How does a binder grip a surface that mixes greasy side chains with positive charges? The target, a peptidyl-prolyl cis-trans isomerase, poses this problem at a site where aromatic and aliphatic groups lie among arginines, histidines and a lysine. Nonpolar surface gains from being covered, whereas polar groups usually need a partner to replace the water they lose.

The target sequence: MVQALQTLLPARILPQCPAMVSPTVFFNIAVDGEPLGRVSFELFADKFPKTAENFRAPSTGEKGFGYEVSCFHRIIPGFMCQGGDFTRHSGTGGKSIYGEKFDDENFILKHTGPGILSMANAGPNTNGSQFFICAAKTEWLDGKHVVFGKVKEGMNVVEAMERLGSRHGKTSKEITVADCGQI

The starting binder, a 125-residue nanobody: EVQLVESGGGLVQPGGSLRLSCAASGFTVSSYDMAWFRQAPGKEREGVSGIDEGGSDTYYADSVKGRFTISSDNAKNTVYLQMNSLRPEDTAVYYCARLVGFSPEPFNEDFAPYWGKGTLVTVSS

The predicted pose of the binder on its target:
Amino acid sequence: MVQALQTLLPARILPQCPAMVSPTVFFNIAVDGEPLGRVSFELFADKFPKTAENFRAPSTGEKGFGYEVSCFHRIIPGFMCQGGDFTRHSGTGGKSIYGEKFDDENFILKHTGPGILSMANAGPNTNGSQFFICAAKTEWLDGKHVVFGKVKEGMNVVEAMERLGSRHGKTSKEITVADCGQI
Amino acid sequence: EVQLVESGGGLVQPGGSLRLSCAASGFTVSSYDMAWFRQAPGKEREGVSGIDEGGSDTYYADSVKGRFTISSDNAKNTVYLQMNSLRPEDTAVYYCARLVGFSPEPFNEDFAPYWGKGTLVTVSS
């Protein structure tokens, strides 16, 4: 009989907040297949553990799907660059690592300016895999879209992508994530 | 300063008509995509109609197609919504908005940073 001996463990198994280093992921951007440059993102995993992980895992491809070869299907100069539809490549698809969609984690961060990384959605609690990178302050989105990260390096690449967009969001060239991963 | 001022709302009987106006200042209407939204009592705000910067494309929610017409007058810097064959379901506060992009479906407010204060339309006998 295995004894039901209770061992007193003075904090040996305490869940310390594991060293939750803010993950950094990169996208190598291509325009009509030609390299444009690298964008890296800092993910705020301390305040957005669920949303940050939903972006990090598809960036590595570790679950067998993700952002590699996906496109930025909607880019509006002076507003944002949107991508992450790796299932339909049109803005109508994508999925989260938790299922088809998941809830808005919180709204404690605001859309304060260029380089903010935020979740696209189809209304409350409909987060999948689509995201956008702000090209400007977009304060009217506060409380409606979950901000979970920011561009760390490569804002010049985002600005080059922005110039390939249009008022209606159609891009003049195909803009893709040619390669991506975690740093 | 960007401003949008709606007018032309009021009380009208079912089957009647109204024309709403949206006077814009601080920008040139013909340089932007513009839209009308509405919010009925107790409901979420919804897109009604849109017009692109060139005026060549117009867009309508299914619930208003064939009854409403969006137009613009660049000399007056004004956008209009002609509403015909009005129904009690059209009762709402109607808002004019300037878009940062254009959505071909019922407009997502994510694309509408600038709004007027609205004008009330009541359709009732």

Residues are numbered sequentially along each chain, not by an antibody scheme. Every complex here is a model, and every binding outcome is a prediction drawn from such models. The starting design, our first lead, meets the target mainly through CDR3, with some contact from CDR1 and CDR2.

## Round 1: P113W

Should P113W, in the binder's CDR3, go forward into affinity maturation?

Result: No; it is predicted to undermine binding severely. P113 rests against the target's W140, and with tryptophan in its place no reliable complex emerges. The large indole may not fit, or the loop may need proline's rigidity.

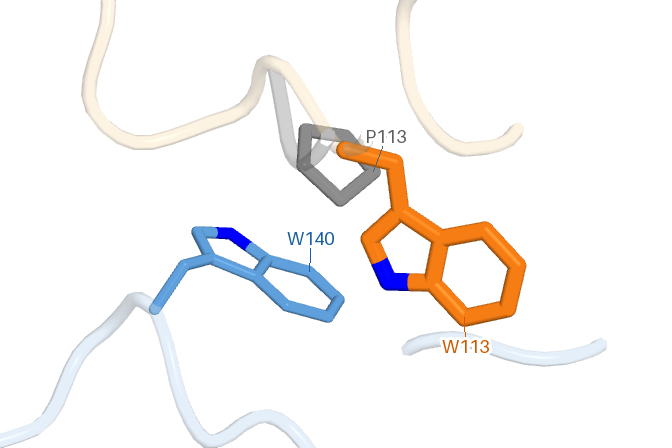
P113W beside target W140, overlaid on the lead's pose, with the old side chain gray, the new one orange and target residues blue. The close-ups each come from a single predicted structure, whose polar contacts are dashed; the text counts only contacts that most of the models share.

## Round 2: V100I, E105G, F107N

Statement: the CDR3 replacements V100I, E105G and F107N would impair recognition of the target. True?

Result: Not true; predicted recognition improves, and this becomes the current lead. Like valine, I100 lies against target F79 and W140, and its extra carbon may fill that aromatic patch better. Positions 105 and 107 make no lasting contact before or after, but could influence the loop's shape, so the credit stays shared.

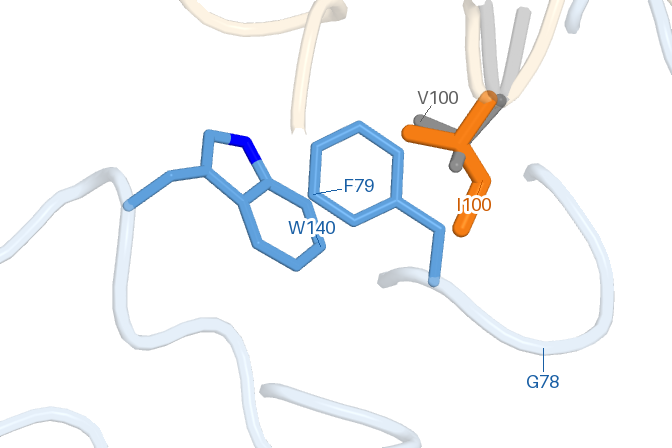
V100I with target G78, F79 and W140.

## Round 3: E53V, D57S, F111L

Do E53V and D57S in CDR2, with F111L in CDR3, damage binding?

Result: They do; modelled binding suffers badly, and the lead stands. V53 gives up glutamate's salt bridge to target R167 and only grazes that residue. L111 keeps target F79 but loses R74 and I76, while position 57 stays out of contact. The binder also shifts, perhaps because two contact points loosen at once.

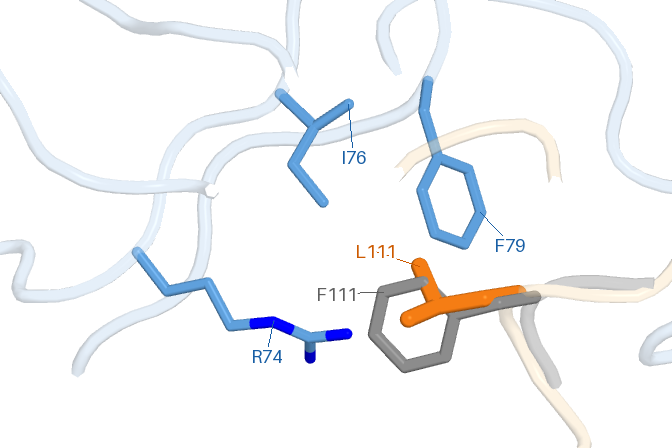
F111L with target R74, I76 and F79.

## Round 4: S31G, D52G, D110G

Do S31G in CDR1, D52G in CDR2 and D110G in CDR3 favour binding or disfavour it?

Result: They strongly disfavour it in the prediction, which finds no dependable pose. In the current lead, S31 and D52 only brush target R167 and H168, respectively. D110 does much more, contacting target L141 and H145 and hydrogen-bonding to H145 and, through backbone, to W140. Losing its side chain is a plausible cause, though three new glycines could also slacken the loops.

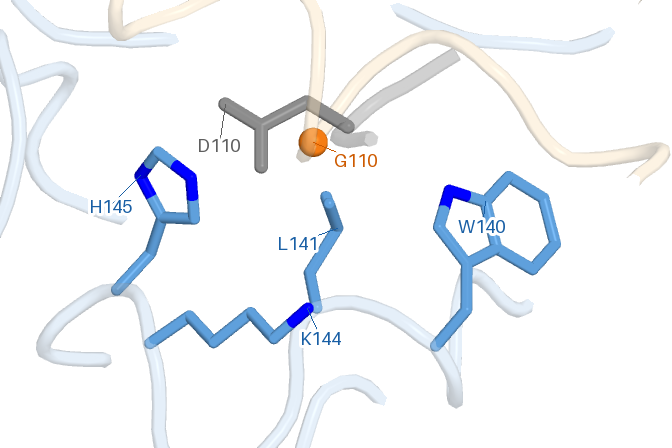
D110G with target W140, L141, K144 and H145.

## Round 5: S31A, D33N, G101M

Do S31A and D33N in CDR1, with G101M in CDR3, leave binding better or worse than in the current lead?

Result: Far worse, by prediction, with no credible placement of the binder. All three original residues lightly touch target R167; D33 also skims H168, and G101 skims I76. Asparagine removes a negative charge near the arginine, and methionine adds bulk where there may be little room. Either could matter.

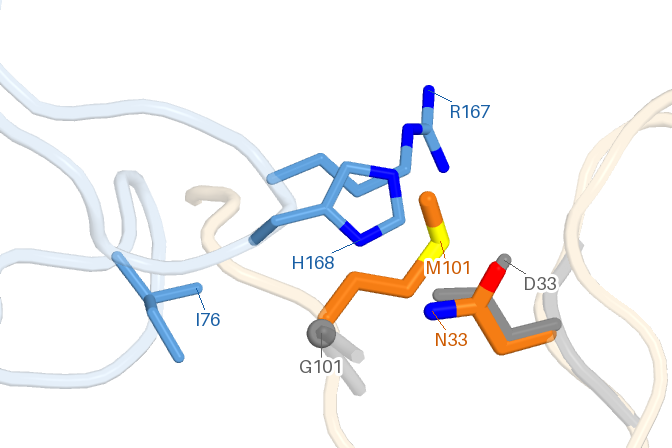
G101M and D33N overlaid on the lead's pose, with target I76, R167 and H168.

## Round 6: E53D, I100M, A112V

What do E53D in CDR2 and I100M and A112V in CDR3 do to affinity?

Result: They lower predicted affinity sharply, leaving the pose uncertain. Aspartate keeps the charge that pairs with target R167 but shortens its reach. Methionine puts a flexible chain in place of a branched one against target F79 and W140, and valine enlarges a residue already grazing W140. Even conservative replacements can apparently disturb the fit when combined.

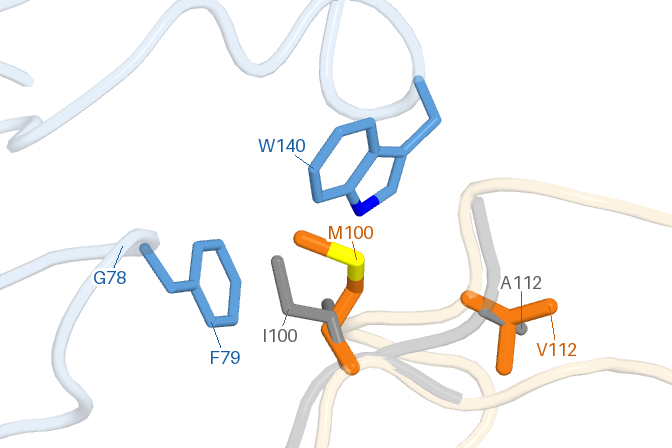
I100M and A112V overlaid on the lead's pose, with target G78, F79 and W140.

## Round 7: D110Y, F111V, P113W

Should the CDR3 replacements D110Y, F111V and P113W go forward?

Result: No; predicted binding falls steeply, and no convincing complex forms. Tyrosine replaces the aspartate that bonds to target H145, and valine shrinks the side chain covering target R74, I76 and F79. Since P113W, beside target W140, was very damaging alone in round 1, we learn little about the other two.

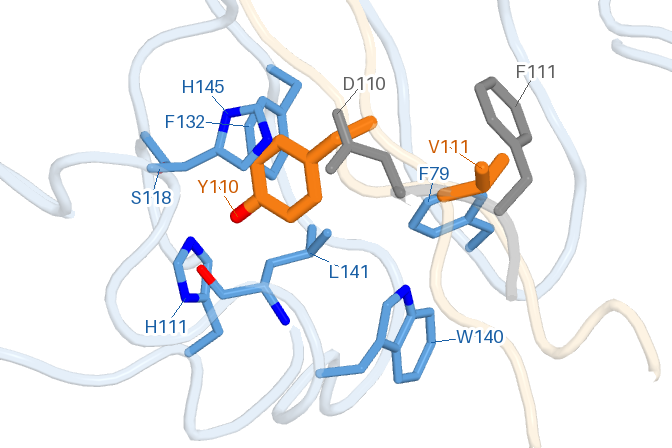
D110Y and F111V overlaid on the lead's pose, with target residues including F79, W140, L141 and H145.

## Round 8: F102G, F111Y, P113R

Statement: F102G, F111Y and P113R, all in CDR3, would impair recognition. True?

Result: True; predicted recognition is impaired, and the lead stays. Y111 keeps phenylalanine's contacts and adds hydrogen bonds to target R74 and Q82. R113 still meets target W140 and gains a salt bridge to E139. G102 keeps the main-chain hydrogen bond to target R167 but no longer covers H168. The new polar contacts may not repay the cost of shedding water and losing a ring and a proline.

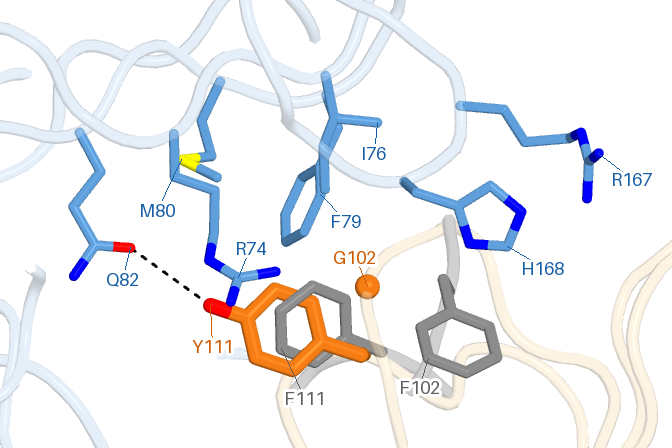
F111Y and F102G with target residues including R74, F79, Q82, R167 and H168.

## Round 9: E53V, S103N, N108F

Does E53V in CDR2, together with S103N and N108F in CDR3, damage binding?

Result: It doesn't; computed binding improves, and this is now the current lead. Serine 103 made no stable contact, whereas N103 lies against target R74 and hydrogen-bonds to it and to the backbone of H168. An amide both donates and accepts hydrogen bonds, which suits this spot. The binder's N107 also gains a bond to the backbone of target N121. V53 loses the salt bridge but still leans on target R167, and position 108 remains without steady contact. The new bonds are a likely explanation, though no replacement is isolated.

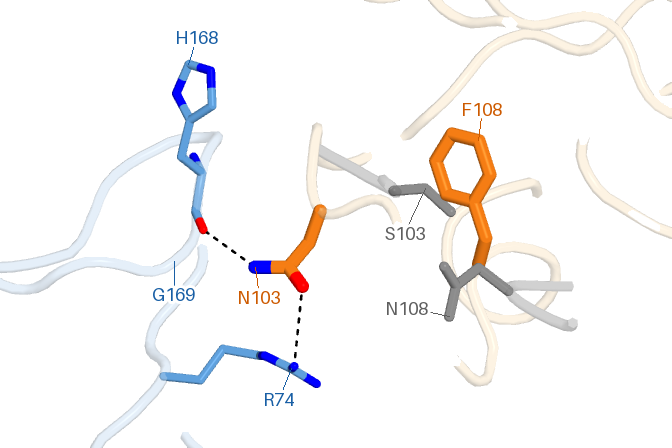
S103N and N108F with target R74, H168 and G169.

## Round 10: F102L

Does F102L, in CDR3, favour binding or disfavour it?

Result: It is predicted to disfavour it heavily. Leucine still contacts target H168, but the main-chain bond to R167 goes, as does the bond from binder N103 to the H168 backbone. The flat ring seems to position this stretch of loop in a way that mere hydrophobicity does not.

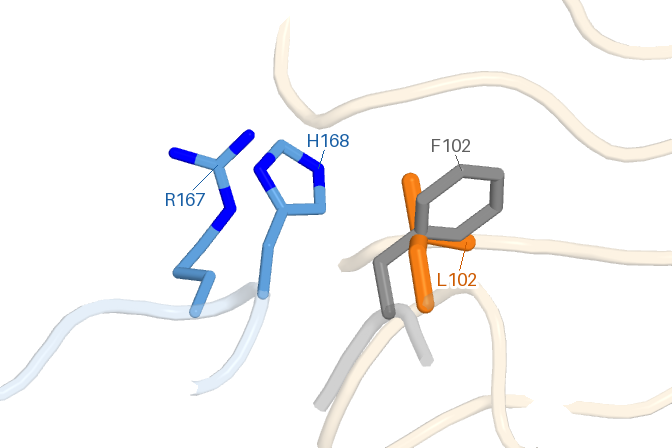
F102L with target R167 and H168.

## Round 11: F102G

Does F102G alone leave binding better or worse than in the current lead?

Result: Much worse, in the model. Glycine hardly reaches target R167 or H168, and the main-chain bond, which survived this replacement in round 8, is lost. Binder N103 also loses its bonds to target R74 and H168, again suggesting that the ring supports its neighbour.

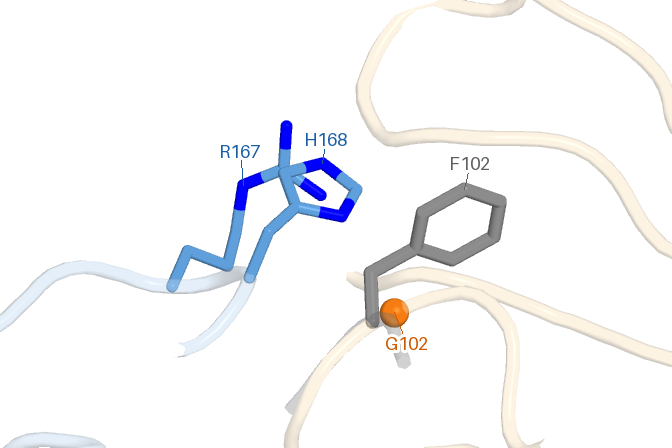
F102G with target R167 and H168.

## Round 12: G101Y

What does G101Y, in CDR3, do to affinity?

Result: It lowers predicted affinity. Glycine only skims target I76 and R167, while tyrosine settles against I76 and H168. But binder F102 loses both its H168 contact and its bond to R167, and N103 loses its bond to R74. The added bulk appears to displace more useful interactions.

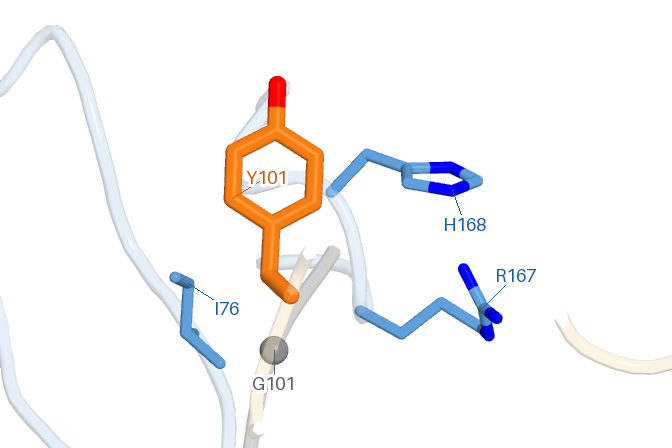
G101Y with target I76, R167 and H168.

## Round 13: E109L

Should E109L, in CDR3, go forward?

Result: No; it is expected to weaken binding greatly. E109 forms a salt bridge with target K144. Leucine cannot pair with that charge and makes only glancing contact with W140, so the ion pair looks important.

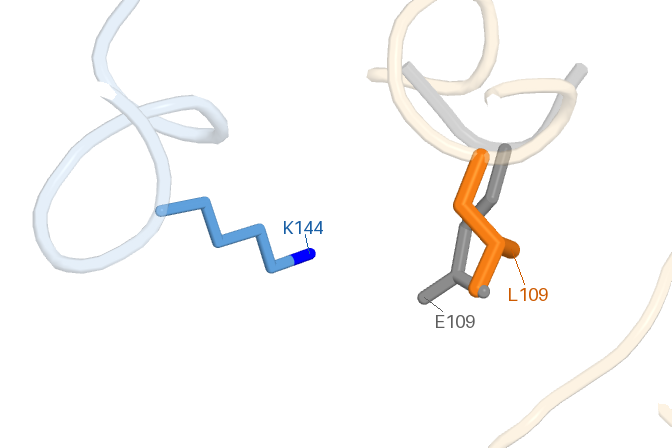
E109L with target K144.

## Round 14: D33E, I100T, F102G

Statement: D33E in CDR1, with I100T and F102G in CDR3, would impair recognition. True?

Result: True; predicted recognition is badly impaired, with no trustworthy pose. In the current lead D33 forms a salt bridge with target R167, which a longer acid might misalign. Threonine brings a hydroxyl to the nonpolar faces of target F79 and W140. Yet F102G, which removes the ring from target H168, is very harmful alone and could account for the result.

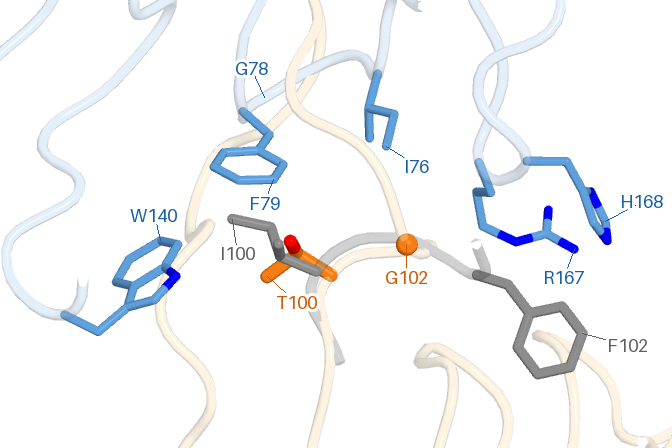
I100T and F102G overlaid on the lead's pose, with target I76, F79, W140, R167 and H168.

## Round 15: D33R

Does D33R, in CDR1, damage binding?

Result: It does; modelled binding suffers severely, and the binder finds no reliable position. The aspartate paired with target R167 becomes a larger, positive residue, so attraction probably turns into repulsion and crowding.

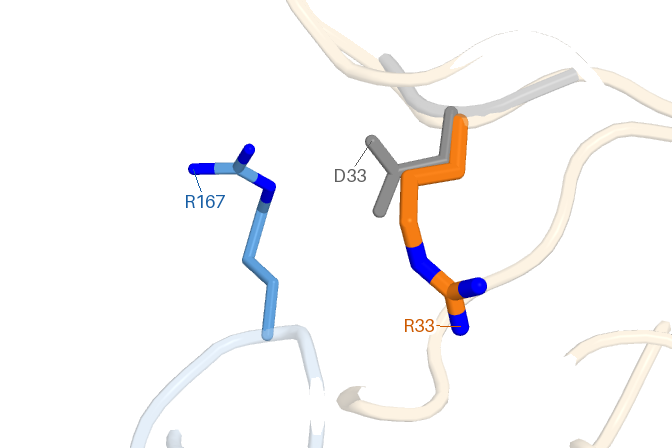
D33R overlaid on the lead's pose, with target R167.

## Round 16: P113D

Does P113D, in CDR3, favour binding or disfavour it?

Result: It disfavours it, the model suggests. Aspartate still touches target W140, but ten residues away binder N103 loses its bond to the H168 backbone. As tryptophan and arginine also appear only in weaker designs, proline may help to shape the whole loop.

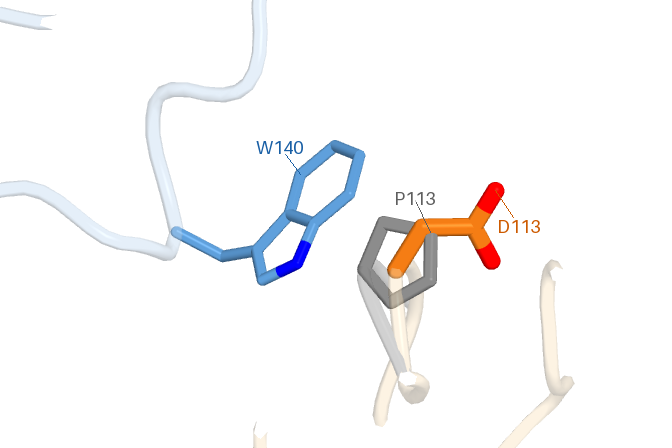
P113D with target W140.

## Round 17: F111L

Does F111L alone, in CDR3, leave binding better or worse than in the current lead?

Result: Better, by prediction, and it becomes the lead. Leucine keeps target F79 and releases R74 and I76, while binder F102 gains a backbone hydrogen bond to H168. Perhaps the smaller side chain lets the loop settle, now that N103 engages R74. F111L and E53V both belonged to the much weaker design of round 3, so a replacement's value seems to depend on its company.

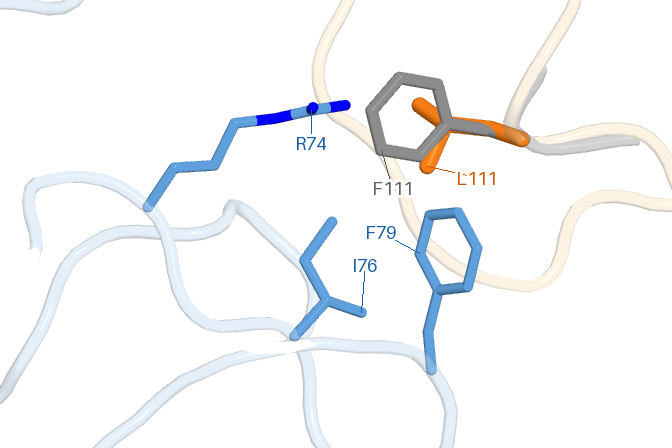
F111L with target R74, I76 and F79.

## What does this target want?

The best design is that of round 17, carrying E53V, V100I, S103N, E105G, F107N, N108F and F111L. It has a confidently modelled interface and is predicted to bind far better than the start.

Its sequence: EVQLVESGGGLVQPGGSLRLSCAASGFTVSSYDMAWFRQAPGKEREGVSGIDVGGSDTYYADSVKGRFTISSDNAKNTVYLQMNSLRPEDTAVYYCARLIGFNPGPNFEDLAPYWGKGTLVTVSS

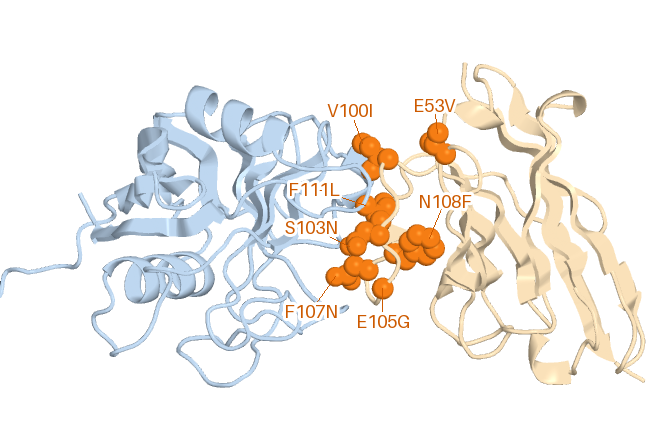
The whole final complex, with the target pale blue, the binder pale orange and side chains that differ from the start as orange spheres.

The predictions favour acids opposite the target's positive charges: binder E109 for K144, and D33 for R167, which D52 also pairs with in the final model. They favour compact nonpolar side chains over target F79 and W140, supplied by binder I100, L111 and P113. At target H168 they favour the aromatic ring of binder F102, with glycine before it leaving room.

The best models also place small polar side chains where they can hydrogen-bond: binder N103 to target R74 and the H168 backbone, N107 to the N121 backbone, and D110 to H145. These positions are only ever changed alongside others, so their individual worth is less certain.

The predictions argue against a positive charge at binder position 33, bulk at 101, and giving up the ring at 102, the acid at 109 or the proline at 113. Above all, they favour keeping CDR3's hydrogen bonds intact over adding contacts that disturb them.